A glutamate on a short loop stood out in an otherwise mostly helical site, placing a negative charge between a leucine and an isoleucine. It belonged to the target, a winged helix-turn-helix domain-containing protein from Eubacteriales.

Target sequence: MDKLDYAILNVLQENQCFRKIQAITRNDIMNVLEIKKVTLHRRVNQLVLSGYIAKGLHEGREHTYYITDIGLKLLEEELG

The starting binder was a 124-residue nanobody: QVQLQESGGGLVQAGGSLRLSCAASGRTLIIAAMGWFRQAPGKEREFVATVNWLTDSIVYADFVKGRFTLSRDNAKNMVYLQMNSLKPEDTAVYYCGAAYYAGGRRRVSAMNYWGQGTQVTVSS

Residues are numbered sequentially along each chain, not by an antibody scheme. All structures and outcomes came from computation, and none was measured in an experiment.

At the start, the binder's CDR1 loop lay against target Lys3, Tyr6, Asn10 and Leu79. CDR2 spanned the target's first helix and the region around its loop glutamate, Glu34, while CDR3 reached from target Glu14 and Asn15 across to Val32 and Glu34.

## Round 1: A102S and G103R

Modeling suggested that, upon A102S and G103R in CDR3, the binder gained affinity for the target. Both positions kept their backbone hydrogen bonds to target Val32. Ser102 added a hydrogen bond to target Glu34 and contact with Leu33, while Arg103 laid a side chain against target Asn31 and Val32. Either could have helped, and both were carried forward.

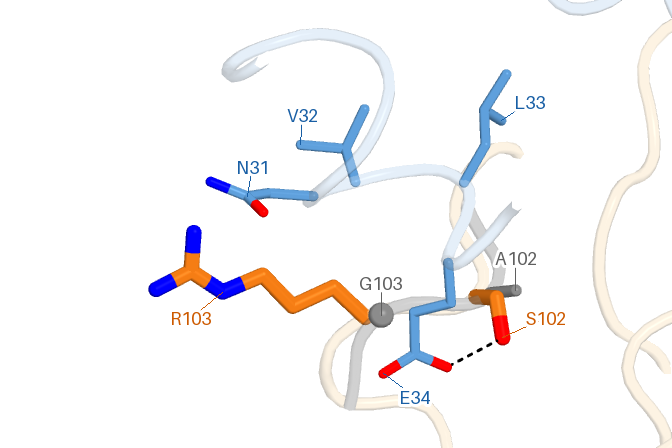
A102S and G103R, with old side chains in gray, new ones in orange and target Asn31, Val32, Leu33 and Glu34 in blue. Here and below, any dashes link polar atoms that lie close in one sampled model; the text follows the consensus of the predictions, so the two can differ.

## Round 2: R27Y and S102N

R27Y in CDR1 with S102N in CDR3 probably impaired binding. Binder Arg27 had rested on target Leu79, and binder Ser102 had bonded to target Glu34. The variant could not be placed reliably, so its contacts offered no explanation. It was dropped.

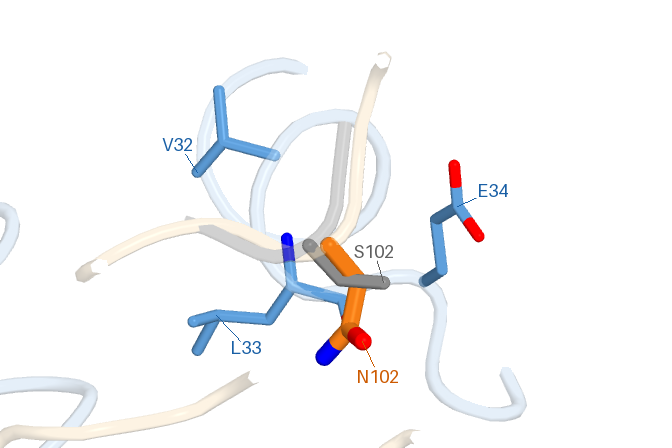
S102N beside target Val32, Leu33 and Glu34.

## Round 3: L29F and Y101W

Introducing L29F and Y101W brought a steep decline in predicted binding. Binder Leu29 had nestled against target Tyr6 and Leu79, while binder Tyr101 had touched target Val11 and Val32 and hydrogen-bonded to Asn15. The larger side chains may have been crowded, but no dependable structure emerged to show it. Neither was kept.

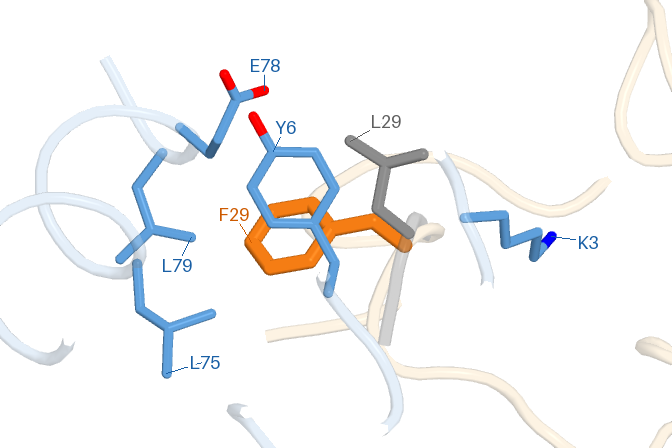
L29F among target Lys3, Tyr6, Leu75, Glu78 and Leu79.

## Round 4: Y101E

Once Y101E was introduced, the nanobody was predicted to bind neither more tightly nor more weakly. Glutamate kept the hydrogen bond to target Asn15 and the contact with Val32, losing only Val11. The aromatic ring therefore seemed dispensable, but the best design so far stayed unchanged.

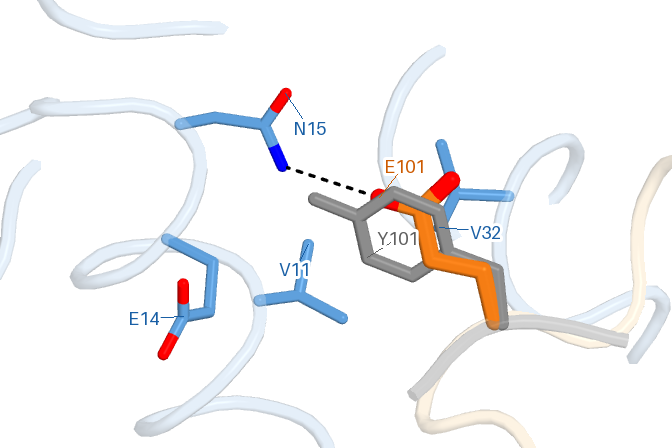
Y101E with target Val11, Glu14, Asn15 and Val32.

## Round 5: I31L and Y101E

With I31L and Y101E, the binder's modeled engagement with the target intensified. Binder Glu101 made the same contacts as in round 4, and Leu31 in CDR1 retained isoleucine's backbone hydrogen bond to target Lys3. Since Y101E alone had been neutral, the gain pointed to I31L or the pairing, though the contacts did not explain it. Both were adopted.

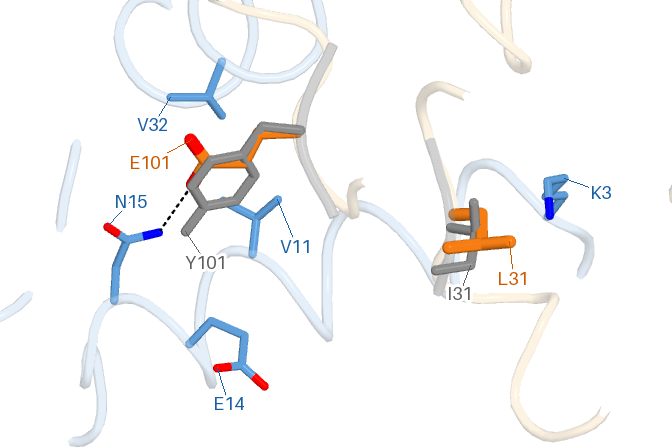
Y101E and I31L with target Lys3, Val11, Glu14, Asn15 and Val32.

## Round 6: Y100R and R105N

Modeling suggested that, upon Y100R and R105N in CDR3, the binder lost much of its affinity. Binder Tyr100 had leaned on target Glu14, and binder Arg105 had formed a salt bridge with target Glu34, which neutral asparagine cannot do. The new binding geometry was uncertain and the two effects could not be separated. Both substitutions were discarded.

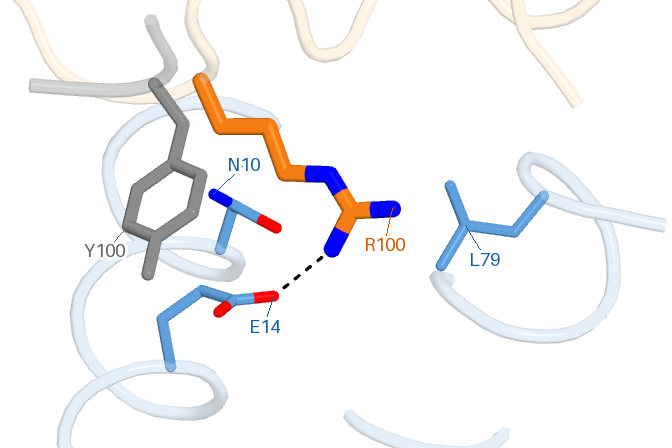
Y100R near target Asn10, Glu14 and Leu79.

## Round 7: S102G

S102G probably weakened binding. Glycine preserved the backbone hydrogen bond to target Val32 but gave up the packing against Leu33 and Glu34 and the hydrogen bond to Glu34. This suggested that serine's side chain itself mattered, its hydroxyl being a natural partner for a carboxylate. Binder Ser102 stayed.

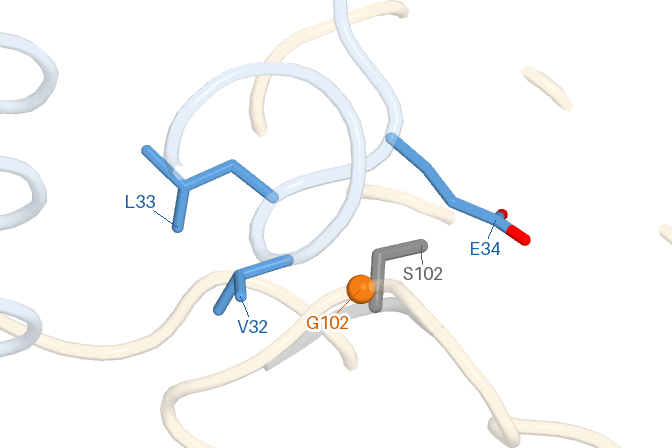
S102G next to target Val32, Leu33 and Glu34.

## Round 8: I30V

Introducing I30V in CDR1 produced no real shift in predicted binding. Valine, one carbon smaller, still reached target Asn10 and Leu79, so the extra carbon appeared to add little. The best design so far kept Ile30.

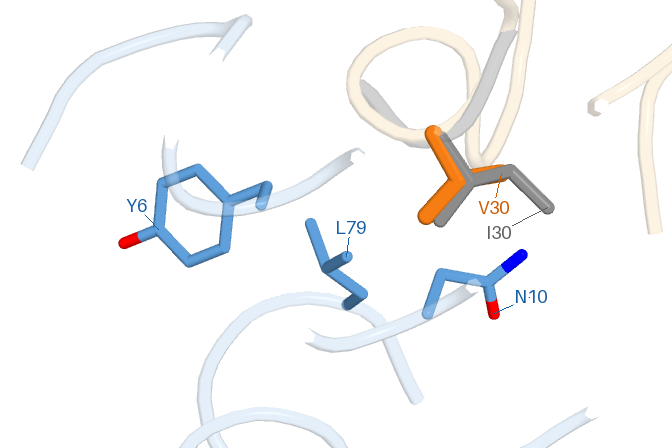
I30V with target Tyr6, Asn10 and Leu79.

## Round 9: A32V

Once A32V was introduced in CDR1, the nanobody became a tighter binder in the model. Alanine had only grazed target Leu33, whereas valine packed against it. Elsewhere, binder Asn52 lost its hydrogen bond to the target's Glu34 backbone, and binder Leu54 lost contact with target Ala7. The fuller hydrophobic contact apparently outweighed those losses, and A32V was carried forward.

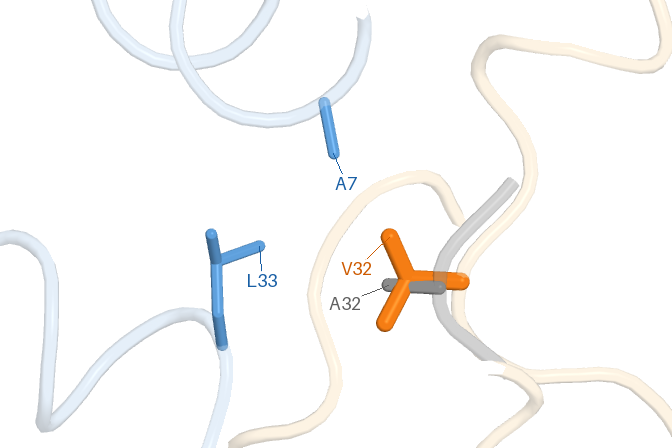
A32V beside target Ala7 and Leu33.

## Round 10: Y100W

The Y100W variant's engagement with the target likely remained steady. Tryptophan lay against target Glu14 as tyrosine had, suggesting that either aromatic face served and the larger ring found nothing more to hold. Binder Tyr100 was retained.

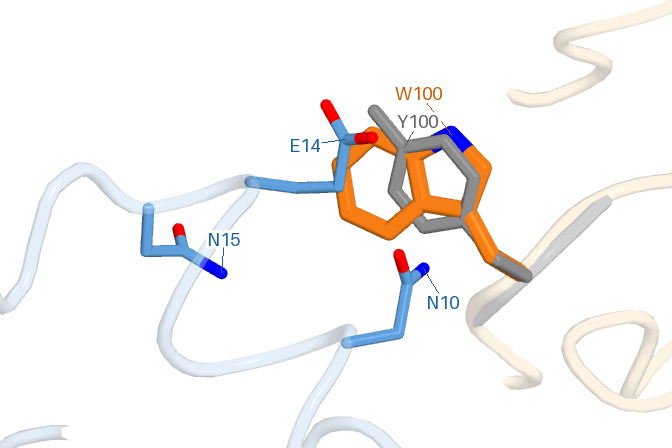
Y100W near target Asn10, Glu14 and Asn15.

## Round 11: L31G and T55S

Modeling suggested that, upon L31G in CDR1 and T55S in CDR2, affinity fell sharply. Target Lys3 lost its hydrogen bonds to the binder's backbone at positions 28, 29 and 31, along with its contact with binder Leu54. Binder Ser55 no longer met target Ile35 and only brushed Glu34. A new contact between binder Tyr100 and target Asn10 did not compensate. Glycine may have loosened CDR1, though threonine's missing methyl could also have mattered. Neither substitution was kept.

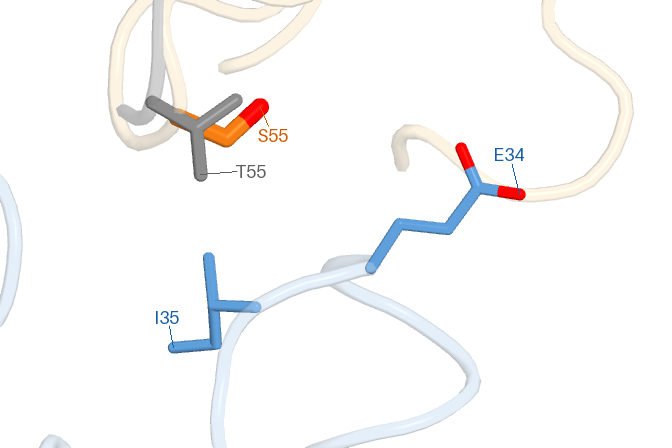
T55S beside target Glu34 and Ile35.

## Round 12: S102A and R103D

S102A with R103D probably impaired binding. Binder Ala102 kept serine's packing but lost the hydrogen bond to target Glu34, while binder Asp103 preserved arginine's contacts with target Val32. The missing hydroxyl, a new negative charge near the target's glutamate, or both could have been responsible. The pair was dropped.

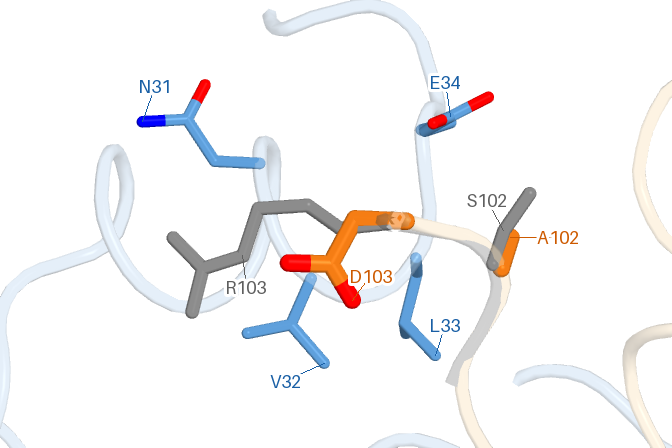
S102A and R103D along target Asn31, Val32, Leu33 and Glu34.

## Round 13: Y100N and S102N

Introducing Y100N and S102N gave a large decline in computed binding. Binder Asn100 left target Glu14 and made only glancing contact with Asn10 and Leu33. Binder Asn102 traded the hydrogen bond to target Glu34 for one to the Leu33 backbone, and binder Asn52 regained its bond to the target's Glu34 backbone. These bonds seemed poor replacements for the ring and hydroxyl, and the variant was set aside.

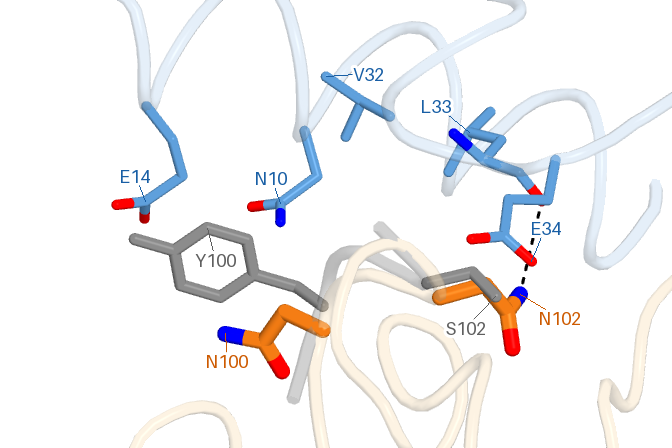
S102N and Y100N with target Asn10, Glu14, Val32, Leu33 and Glu34.

## Round 14: L54N

Once L54N was introduced in CDR2, the nanobody was predicted to be a far weaker binder. Leucine had sat among target Lys3, Leu4, Leu33 and Ile35, a largely nonpolar patch. No trustworthy arrangement was found for the variant, but burying a polar amide there would plausibly be costly. Binder Leu54 stayed.

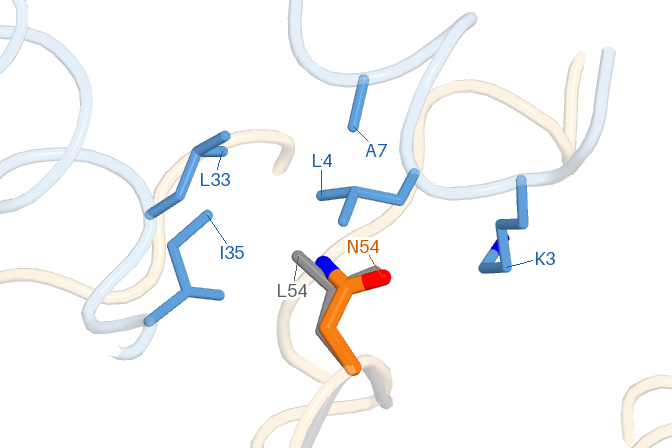
L54N among target Lys3, Leu4, Ala7, Leu33 and Ile35.

## Round 15: Y100Q and S102D

With Y100Q and S102D, engagement with the target likely faded severely. The substitutions removed the ring that had rested on target Glu14 and put a carboxylate where serine had bonded to target Glu34. Charge repulsion was a reasonable guess, though the variant's placement was too uncertain to support it. Neither was adopted.

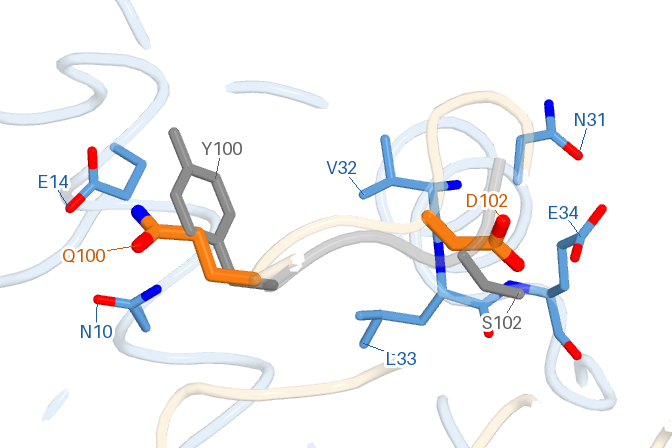
S102D and Y100Q, laid onto the earlier design's pose, with target Asn10, Glu14 and Asn31 through Glu34.

## Round 16: I30V and N52L

Modeling suggested that, upon I30V and N52L, the binder lost a great deal of affinity. In CDR2, Asn52 had hydrogen-bonded to the backbone of target Leu33, which a leucine side chain cannot do. The new contacts were unresolved, but the earlier neutrality of I30V cast suspicion on N52L. The pair was discarded.

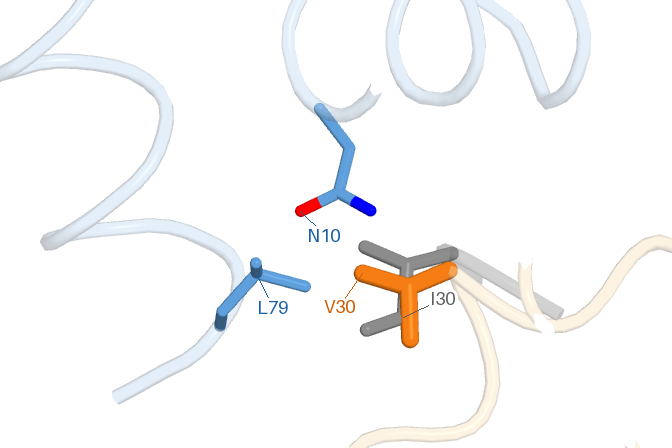
I30V near target Asn10 and Leu79.

## Round 17: N52D

N52D probably impaired binding severely. Aspartate matches asparagine in size but cannot donate a side-chain hydrogen bond to the target's Leu33 backbone, and it would bring negative charge near Glu34. No reliable complex was obtained, although a need for the amide would fit both this round and the previous one. Binder Asn52 stayed.

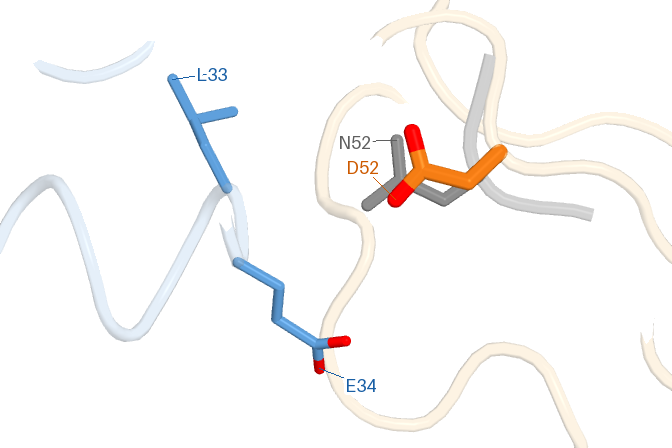
N52D beside target Leu33 and Glu34.

## Round 18: I30V and W53L

Introducing I30V and W53L yielded an improvement in predicted binding. Binder Val30 still touched target Asn10 and Leu79, and Leu53 in CDR2 lay against target Lys3 as tryptophan had. The unchanged contacts left the gain unexplained. I30V had been neutral in an earlier design, which pointed toward W53L or the combination. Both were kept.

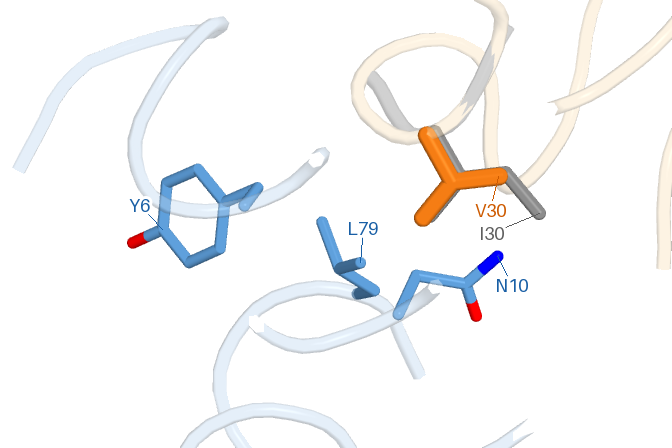
I30V alongside target Tyr6, Asn10 and Leu79.

## The resulting design

The round 18 variant was the best overall, carrying I30V, I31L, A32V, W53L, Y101E, A102S and G103R. It was predicted to bind far better than the starting nanobody, with moderate confidence in its modeled interface.

Final sequence: QVQLQESGGGLVQAGGSLRLSCAASGRTLVLVAMGWFRQAPGKEREFVATVNLLTDSIVYADFVKGRFTLSRDNAKNMVYLQMNSLKPEDTAVYYCGAAYESRGRRRVSAMNYWGQGTQVTVSS

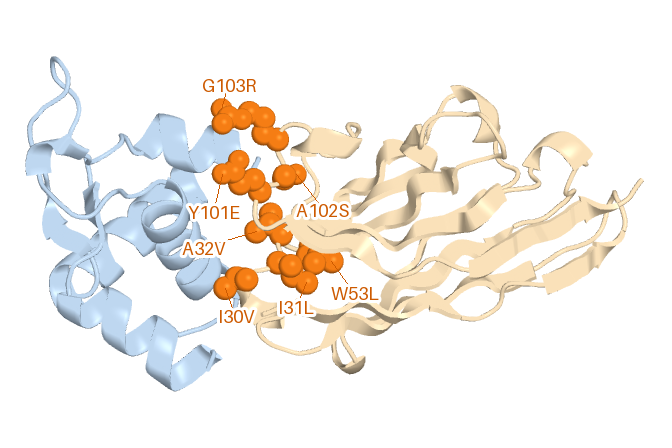
The whole final complex, with the target in pale blue, the binder in pale orange and side chains that differ from the start as orange spheres.

## What this target wanted

Around target Val32 to Glu34, the predictions favored hydrogen-bond donors and positive charge. On the binder, that meant asparagine at 52, serine at 102, backbone bonds from 102 and 103, and the Arg105 salt bridge, although the last was never tested alone. For the nonpolar surface around target Leu33, they favored aliphatic side chains, namely binder Val32 and Leu54.

Toward target Lys3, Tyr6 and Leu79, the preferred binder had Leu29, Val30, Leu31 and Leu53, with the CDR1 backbone holding the lysine. Binder position 100 accepted tyrosine or tryptophan against target Glu14, and binder position 101 accepted tyrosine or glutamate as a partner for target Asn15.

The predictions disfavored asparagine at binder position 54, aspartate at 52 and glycine at 102. On the less certain evidence of paired substitutions, they also argued against glycine at 31, leucine at 52, nonaromatic residues at 100, asparagine at 102, aspartate at 102 or 103, and added bulk at 29 and 101 together.